User: The target is an Immunity protein 45 domain-containing protein from Gammaproteobacteria, possibly just one domain of it.

Target sequence: MEWKKLVELEDENLWRGTVFRFPATYPFEPVVDFMLFLDSASESGFSLVCTTGYKSGHHEGGLPLEARAKGKVQAISKTRLIENWTNWVYPETSVTEVQVSEGYTQEIGIIA

Starting minibinder, 91 residues: DEEVVRLLKEIRRLLSFRAPYLSPEDFDNEMWRKMYLLYRFIERAKREGNRELRRALQKIYFKFKKRMYKLNKILYEEYLREEERRERREQ

Folding the sequences together gives this model.
Amino acid sequence: MEWKKLVELEDENLWRGTVFRFPATYPFEPVVDFMLFLDSASESGFSLVCTTGYKSGHHEGGLPLEARAKGKVQAISKTRLIENWTNWVYPETSVTEVQVSEGYTQEIGIIA
Amino acid sequence: DEEVVRLLKEIRRLLSFRAPYLSPEDFDNEMWRKMYLLYRFIERAKREGNRELRRALQKIYFKFKKRMYKLNKILYEEYLREEERRERREQ
Repeated sequence: MEWKKLVELEDENLWRGTVFRFPATYPFEPVVDFMLFLDSASESGFSLVCTTGYKSGHHEGGLPLEARAKGKVQAISKTRLIENWTNWVYPETSVTEVQVSEGYTQEIGIIA
Repeated sequence: DEEVVRLLKEIRRLLSFRAPYLSPEDFDNEMWRKMYLLYRFIERAKREGNRELRRALQKIYFKFKKRMYKLNKILYEEYLREEERRERREQ
């Protein structure tokens, strides 16, 4: 997997399957992953789920309509997420400490 | 909606100073269950086309989530201090 600092990412669009990795405290382990996924229940159509540790599978809330990328693309705006990190995602971590990846990679052979 | 009002009161009670007796694990489990149910009520409001309720609940959801994580940290730190005091007395 390739990790970049979220604040240094050039792409403005964050797609489903994007993973955010950041330092955390209880109830999480010292490093936690939240994954962006499609969720028709949220205003933006996107939500976060914890994918690491004891809290794996924990729904971390829907992103508001304001988070949606401009245009008719199915994405979240990086700029707006950065501006609202503590309100929308996790209040105990500075957004400058957040790493981002396009998603979990699989080592895949030939699949039938 | 009586279900929604009841849930919000329960969450406020958990987030207040009037609920200090839960262990950090019990607090986290109770809060997670109630916050997820609140999220499900937001989903229901969306399906029913009640945009005003949905927006109101979404704002409340983010406010409660932020308070939950801050309180999680405070309660866990106090639990650790209490365990340290107990261990010293038993030594």

Where do they meet?

Reply: The binder's second and third helices lie across a site made mostly of target loops, including Thr25 to Phe28, Asp39 to Glu43 and His58 to Pro64, along with the stretch from Thr86 to Glu92. Every structure and binding effect here is computed, not measured. Each round is compared with the reference, the best design so far.

User: What does D28L/F62I do?

Reply: Predicted binding is greatly reduced, and no reliable pose emerges. In the reference, binder Asp28 forms a salt bridge with target Lys55, while binder Phe62 rests on target Pro64 and Trp88. Leucine cannot pair with that charge and isoleucine has a different shape, so either could be responsible.

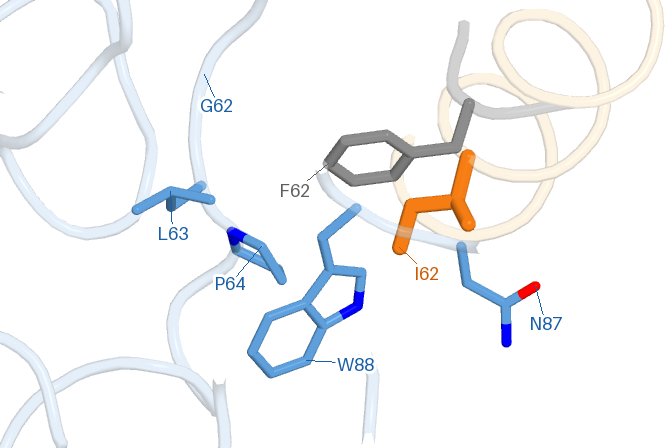
F62I near target Pro64 and Trp88, with the old side chain gray, the new one orange and target residues blue. Here and below, any dashes link polar atoms that lie close in one sampled model; the discussion ignores those that don't recur across predictions.

User: And Y39L/K66S?

Reply: The pair is predicted to impair binding. Binder Tyr39 hydrogen-bonds to target Asp39 and Ser47, whereas leucine only grazes target Gly62. The short serine gives up binder Lys66's hydrogen bond to target Asn87. Both losses may contribute.

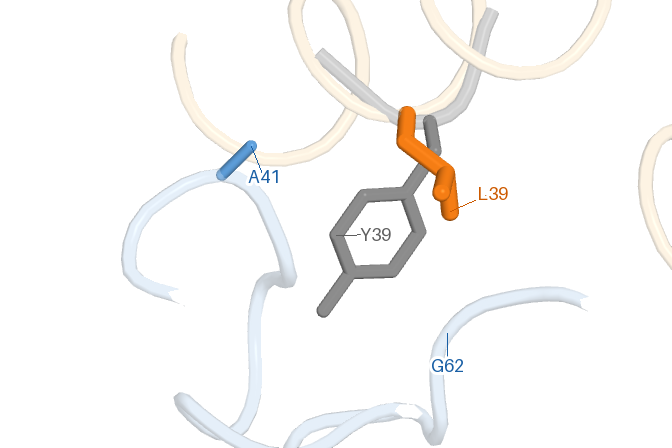
Y39L near target Ala41 and Gly62, with the old binder superimposed on the new pose.

User: What about E25V?

Reply: Predicted binding is reduced. Valine keeps the backbone hydrogen bond that binder Glu25 makes with target Tyr26, so the contacts don't explain the drop.

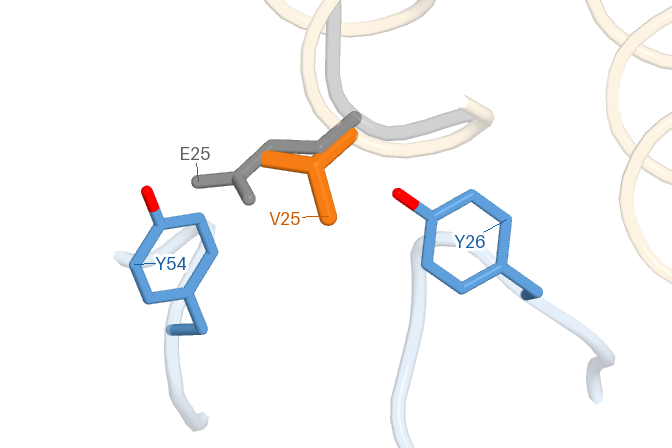
E25V beside target Tyr26 and Tyr54.

User: How does Y36E/Y39I fare?

Reply: This round also lowers predicted binding. Binder Tyr36 lies against target His59, but glutamate finds no lasting partner. Isoleucine at 39 still touches His59 but cannot hydrogen-bond to target Asp39 or Ser47, again suggesting that a purely hydrophobic side chain fits poorly there.

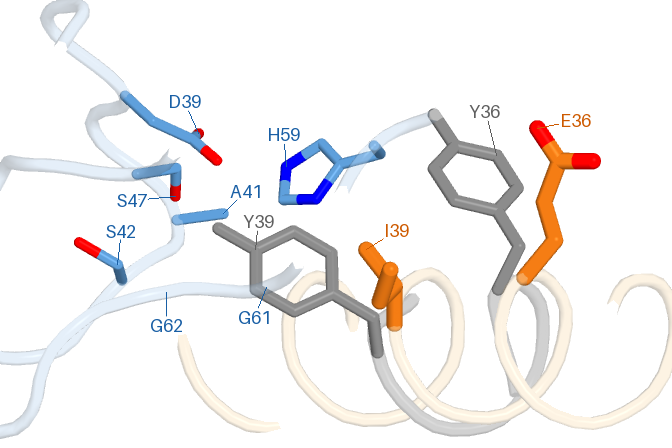
Y36E/Y39I near target Asp39, Ser47 and His59.

User: What happens with E43A?

Reply: Predicted binding is improved, and this becomes the reference. Binder Glu43 and its replacement both touch target Ala41, so no new contact accounts for the gain. Removing a negative charge near an acidic target loop may help.

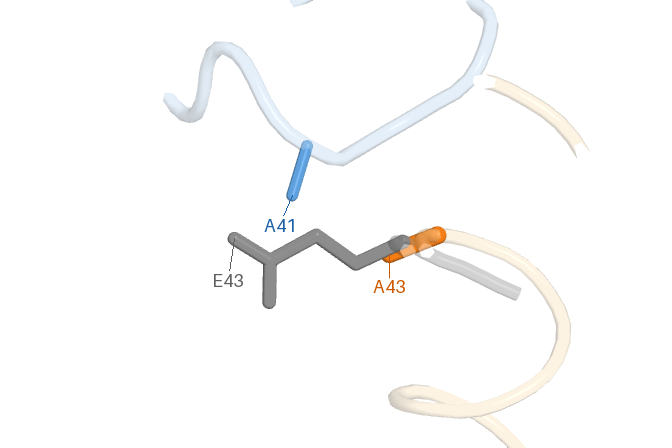
E43A next to target Ala41.

User: And N72D?

Reply: It is predicted to impair binding severely, leaving no dependable pose. Binder Asn72 sits against target Pro27. Aspartate is almost the same size, so the likely cost is placing a charge against a nonpolar ring.

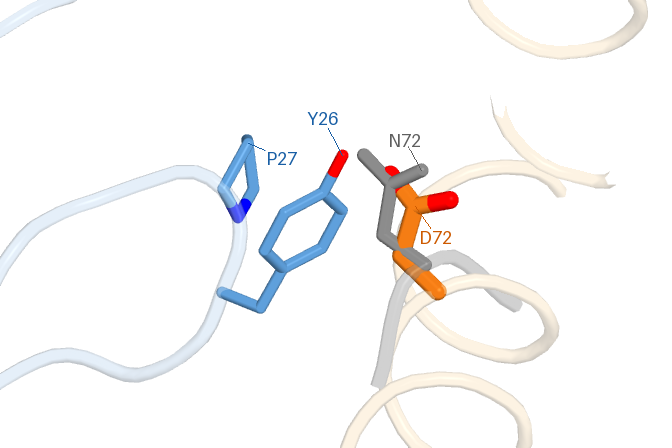
N72D near target Tyr26 and Pro27, with the variant superimposed on the earlier design's pose.

User: What does Y61H do?

Reply: Predicted binding is essentially unchanged, and the reference stays. Binder Tyr61 leans on target Gly61, which histidine only brushes, so that packing seems to contribute little.

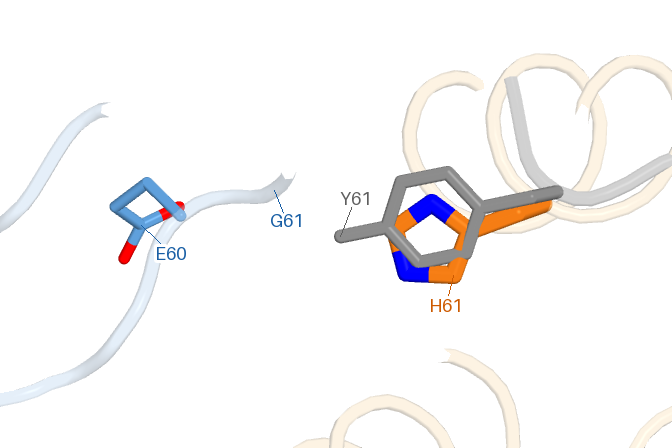
Y61H beside target Glu60 and Gly61.

User: How about P24V/K70L?

Reply: The pair leaves predicted binding about level and is not kept. Like binder Pro24, valine touches target Tyr26, though the backbone hydrogen bond goes. Leucine trades binder Lys70's salt bridge with target Glu92 for packing against target Pro91 and Glu92, which may compensate.

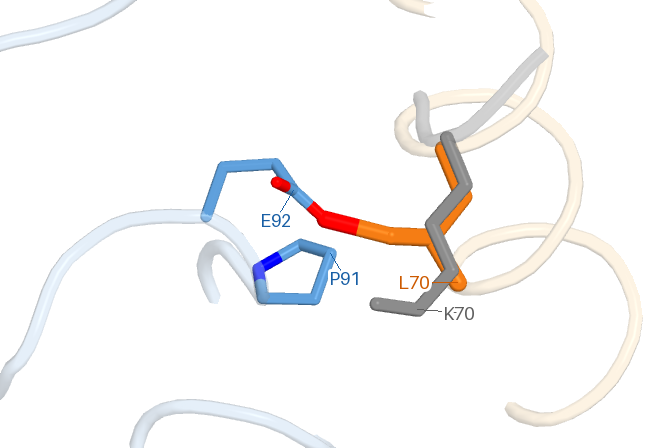
K70L near target Pro91 and Glu92.

User: And Q58Y/N72W?

Reply: Predicted binding is reduced. Tyrosine hydrogen-bonds to the backbone of target Glu43, which binder Gln58 hardly reaches, and tryptophan extends binder position 72 from target Pro27 to Tyr26 as well. Binder Tyr69 loses its hold on Pro27, however. The bulky rings may crowd the fit, though the contacts don't settle it.

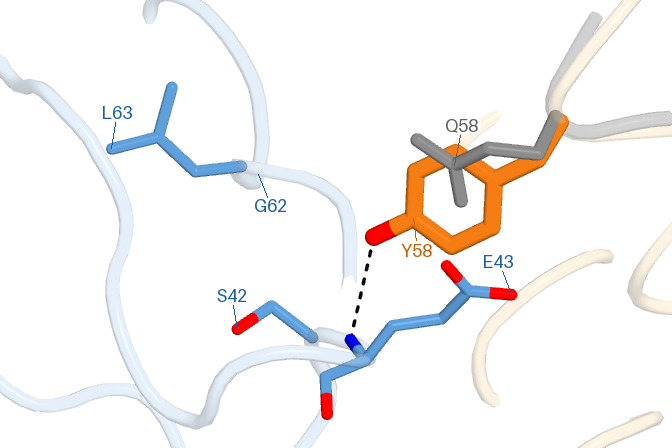
Q58Y near target Ser42, Glu43 and Gly62.

User: What comes of Y61L/N72E?

Reply: Predicted binding falls sharply, with no trustworthy pose. The reference's contacts here are with target Gly61 and Pro27. Since binder position 61 tolerates histidine and N72D alone is so damaging, the acid near Pro27 is the stronger suspect, although leucine is not tested separately.

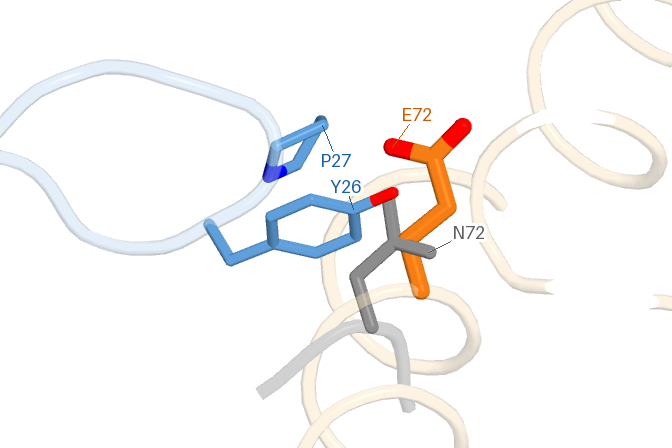
N72E beside target Tyr26 and Pro27.

User: What about Y69M?

Reply: This edit is predicted to impair binding. Binder Tyr69 nestles among target Pro27, Phe28, Tyr90 and Pro91 and hydrogen-bonds to target Glu60. Methionine retains only Tyr90 and Pro91, suggesting that the pocket suits a broad ring with a polar tip.

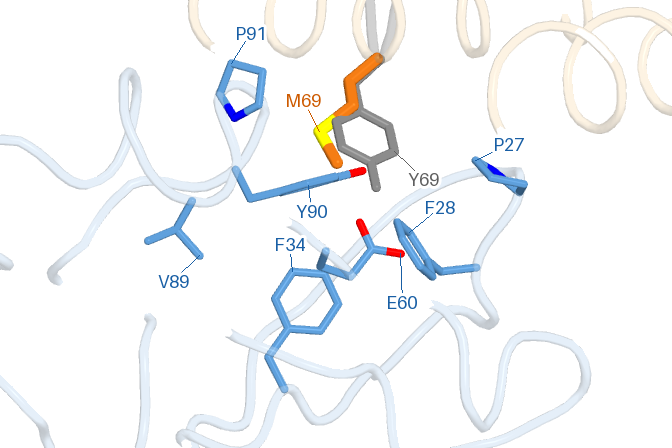
Y69M among target Pro27, Phe28, Glu60, Tyr90 and Pro91.

User: And R54H/K70H?

Reply: Predicted binding is reduced. Binder Arg54 and Lys70 form salt bridges with target Glu43 and Glu92, respectively. The shorter, mostly neutral histidines keep only packing with Glu43 and a hydrogen bond to Glu92, so the missing charge pairs probably matter.

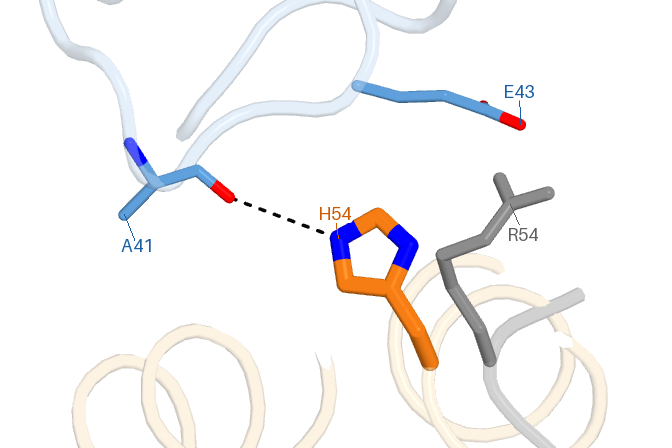
R54H near target Ala41 and Glu43.

User: How does Y69E/K70R turn out?

Reply: A large loss of binding is predicted, and the pose becomes uncertain. Arginine preserves the charge that binder Lys70 offers target Glu92. Glutamate seems the likelier problem, replacing binder Tyr69's ring with an acid in a largely nonpolar pocket beside target Glu60.

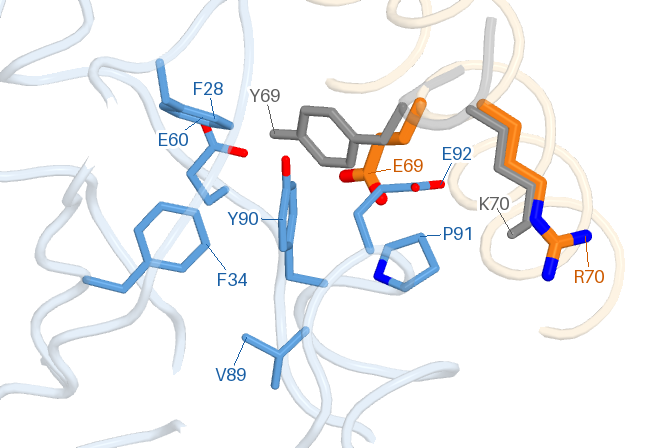
Y69E/K70R near target Phe28, Glu60, Tyr90 and Glu92.

User: What about R54K?

Reply: Predicted binding holds about steady, so the reference keeps Arg54. Lysine preserves both the packing and the salt bridge with target Glu43, suggesting that either long, positive side chain serves.

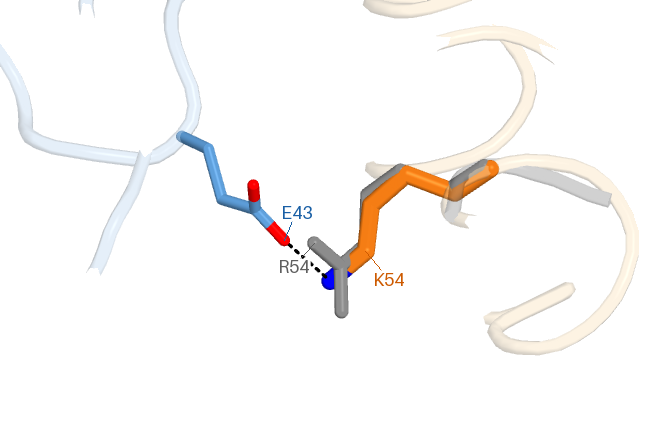
R54K beside target Glu43.

User: And Y39H/K70R?

Reply: Together they are predicted to improve binding, and both enter the reference. Histidine drops binder Tyr39's hydrogen bonds to target Ser47 and the Ser42 backbone. It keeps the one to target Asp39, which leucine and isoleucine cannot make, and still fits against target Ala41, Ser42 and His59. Arginine maintains the salt bridge with target Glu92. Neither edit can be credited alone.

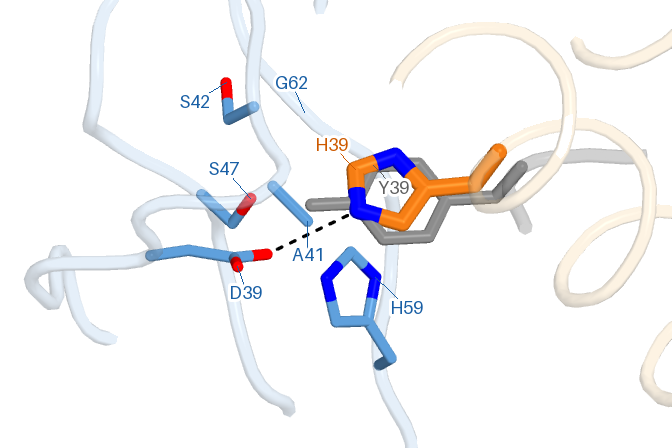
Y39H among target Asp39, Ala41, Ser42, Ser47 and His59.

User: What does W32R/K46R/Q58M do?

Reply: Predicted binding is improved, and all three carry forward. Binder Arg32 exchanges tryptophan's contacts with target His58 and His59 for a salt bridge with target Glu60, despite approaching the positive target Lys55. Binder Arg46 shifts lysine's backbone hydrogen bonds from target Ser42 and Glu43 to Ser40 and Ala41, and forms a salt bridge with Glu43. Binder Met58 keeps glutamine's contact with Glu43 and also reaches target Pro64. Charge pairing and nonpolar packing may both help.

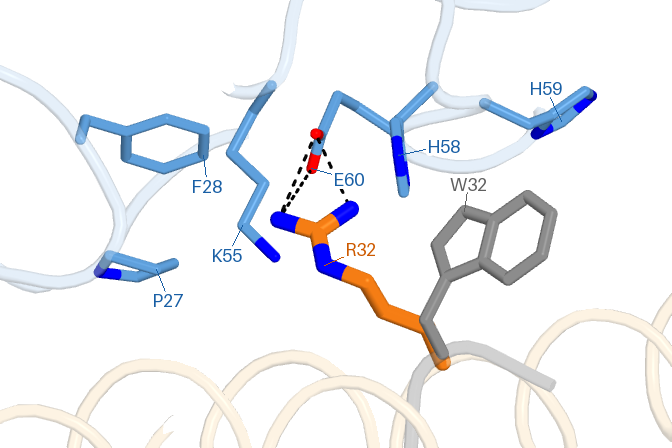
W32R near target Lys55, His58, His59 and Glu60.

User: And F62L/L71T?

Reply: The pair improves predicted binding and becomes the reference. Leucine sits against target Pro64 and Trp88, as binder Phe62 does, while binder position 71 has no persistent target contact before or after. The contacts leave the gain unexplained, but an aromatic ring appears unnecessary at 62.

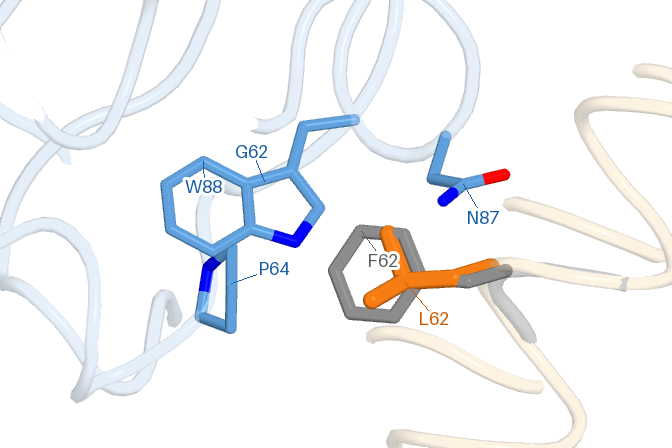
F62L near target Pro64 and Trp88.

User: Which design is best overall, and what does this target want?

Reply: The best carries W32R/Y39H/E43A/K46R/Q58M/F62L/K70R/L71T. Its predicted binding is greatly improved over the start, with a confidently modelled interface.

Final sequence: DEEVVRLLKEIRRLLSFRAPYLSPEDFDNEMRRKMYLLHRFIARARREGNRELRRALMKIYLKFKKRMYRTNKILYEEYLREEERRERREQ

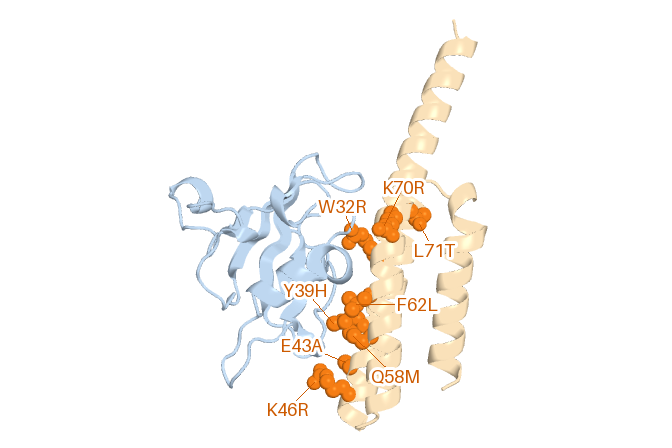
The whole final complex, with the target pale blue, the binder pale orange and side chains that differ from the start as orange spheres.

On the binder's third helix, the predictions favor Tyr69 in the pocket formed by target Phe28, Tyr90 and Pro91, with its hydroxyl reaching Glu60. Nonpolar side chains at binder positions 58 and 62 suit target Pro64 and Trp88, and neutral Asn72 suits target Pro27. On the second helix, they favor a polar ring at 39 that can hydrogen-bond to target Asp39, and a small, uncharged residue at 43.

Around these, the best design places long, positive side chains at 32, 54, 70 and 73, facing target Glu60, Glu43 and Glu92. It also has Arg46 against the backbone of target Ser40, and retains Glu25, Asp28, Tyr36, Lys65 and Lys66. Many of these choices are tested only in combination, or not at all.

The predictions argue against acids at binder positions 69 and 72 above all, and also against methionine at 69, valine at 25 and, less certainly, purely hydrophobic side chains at 39.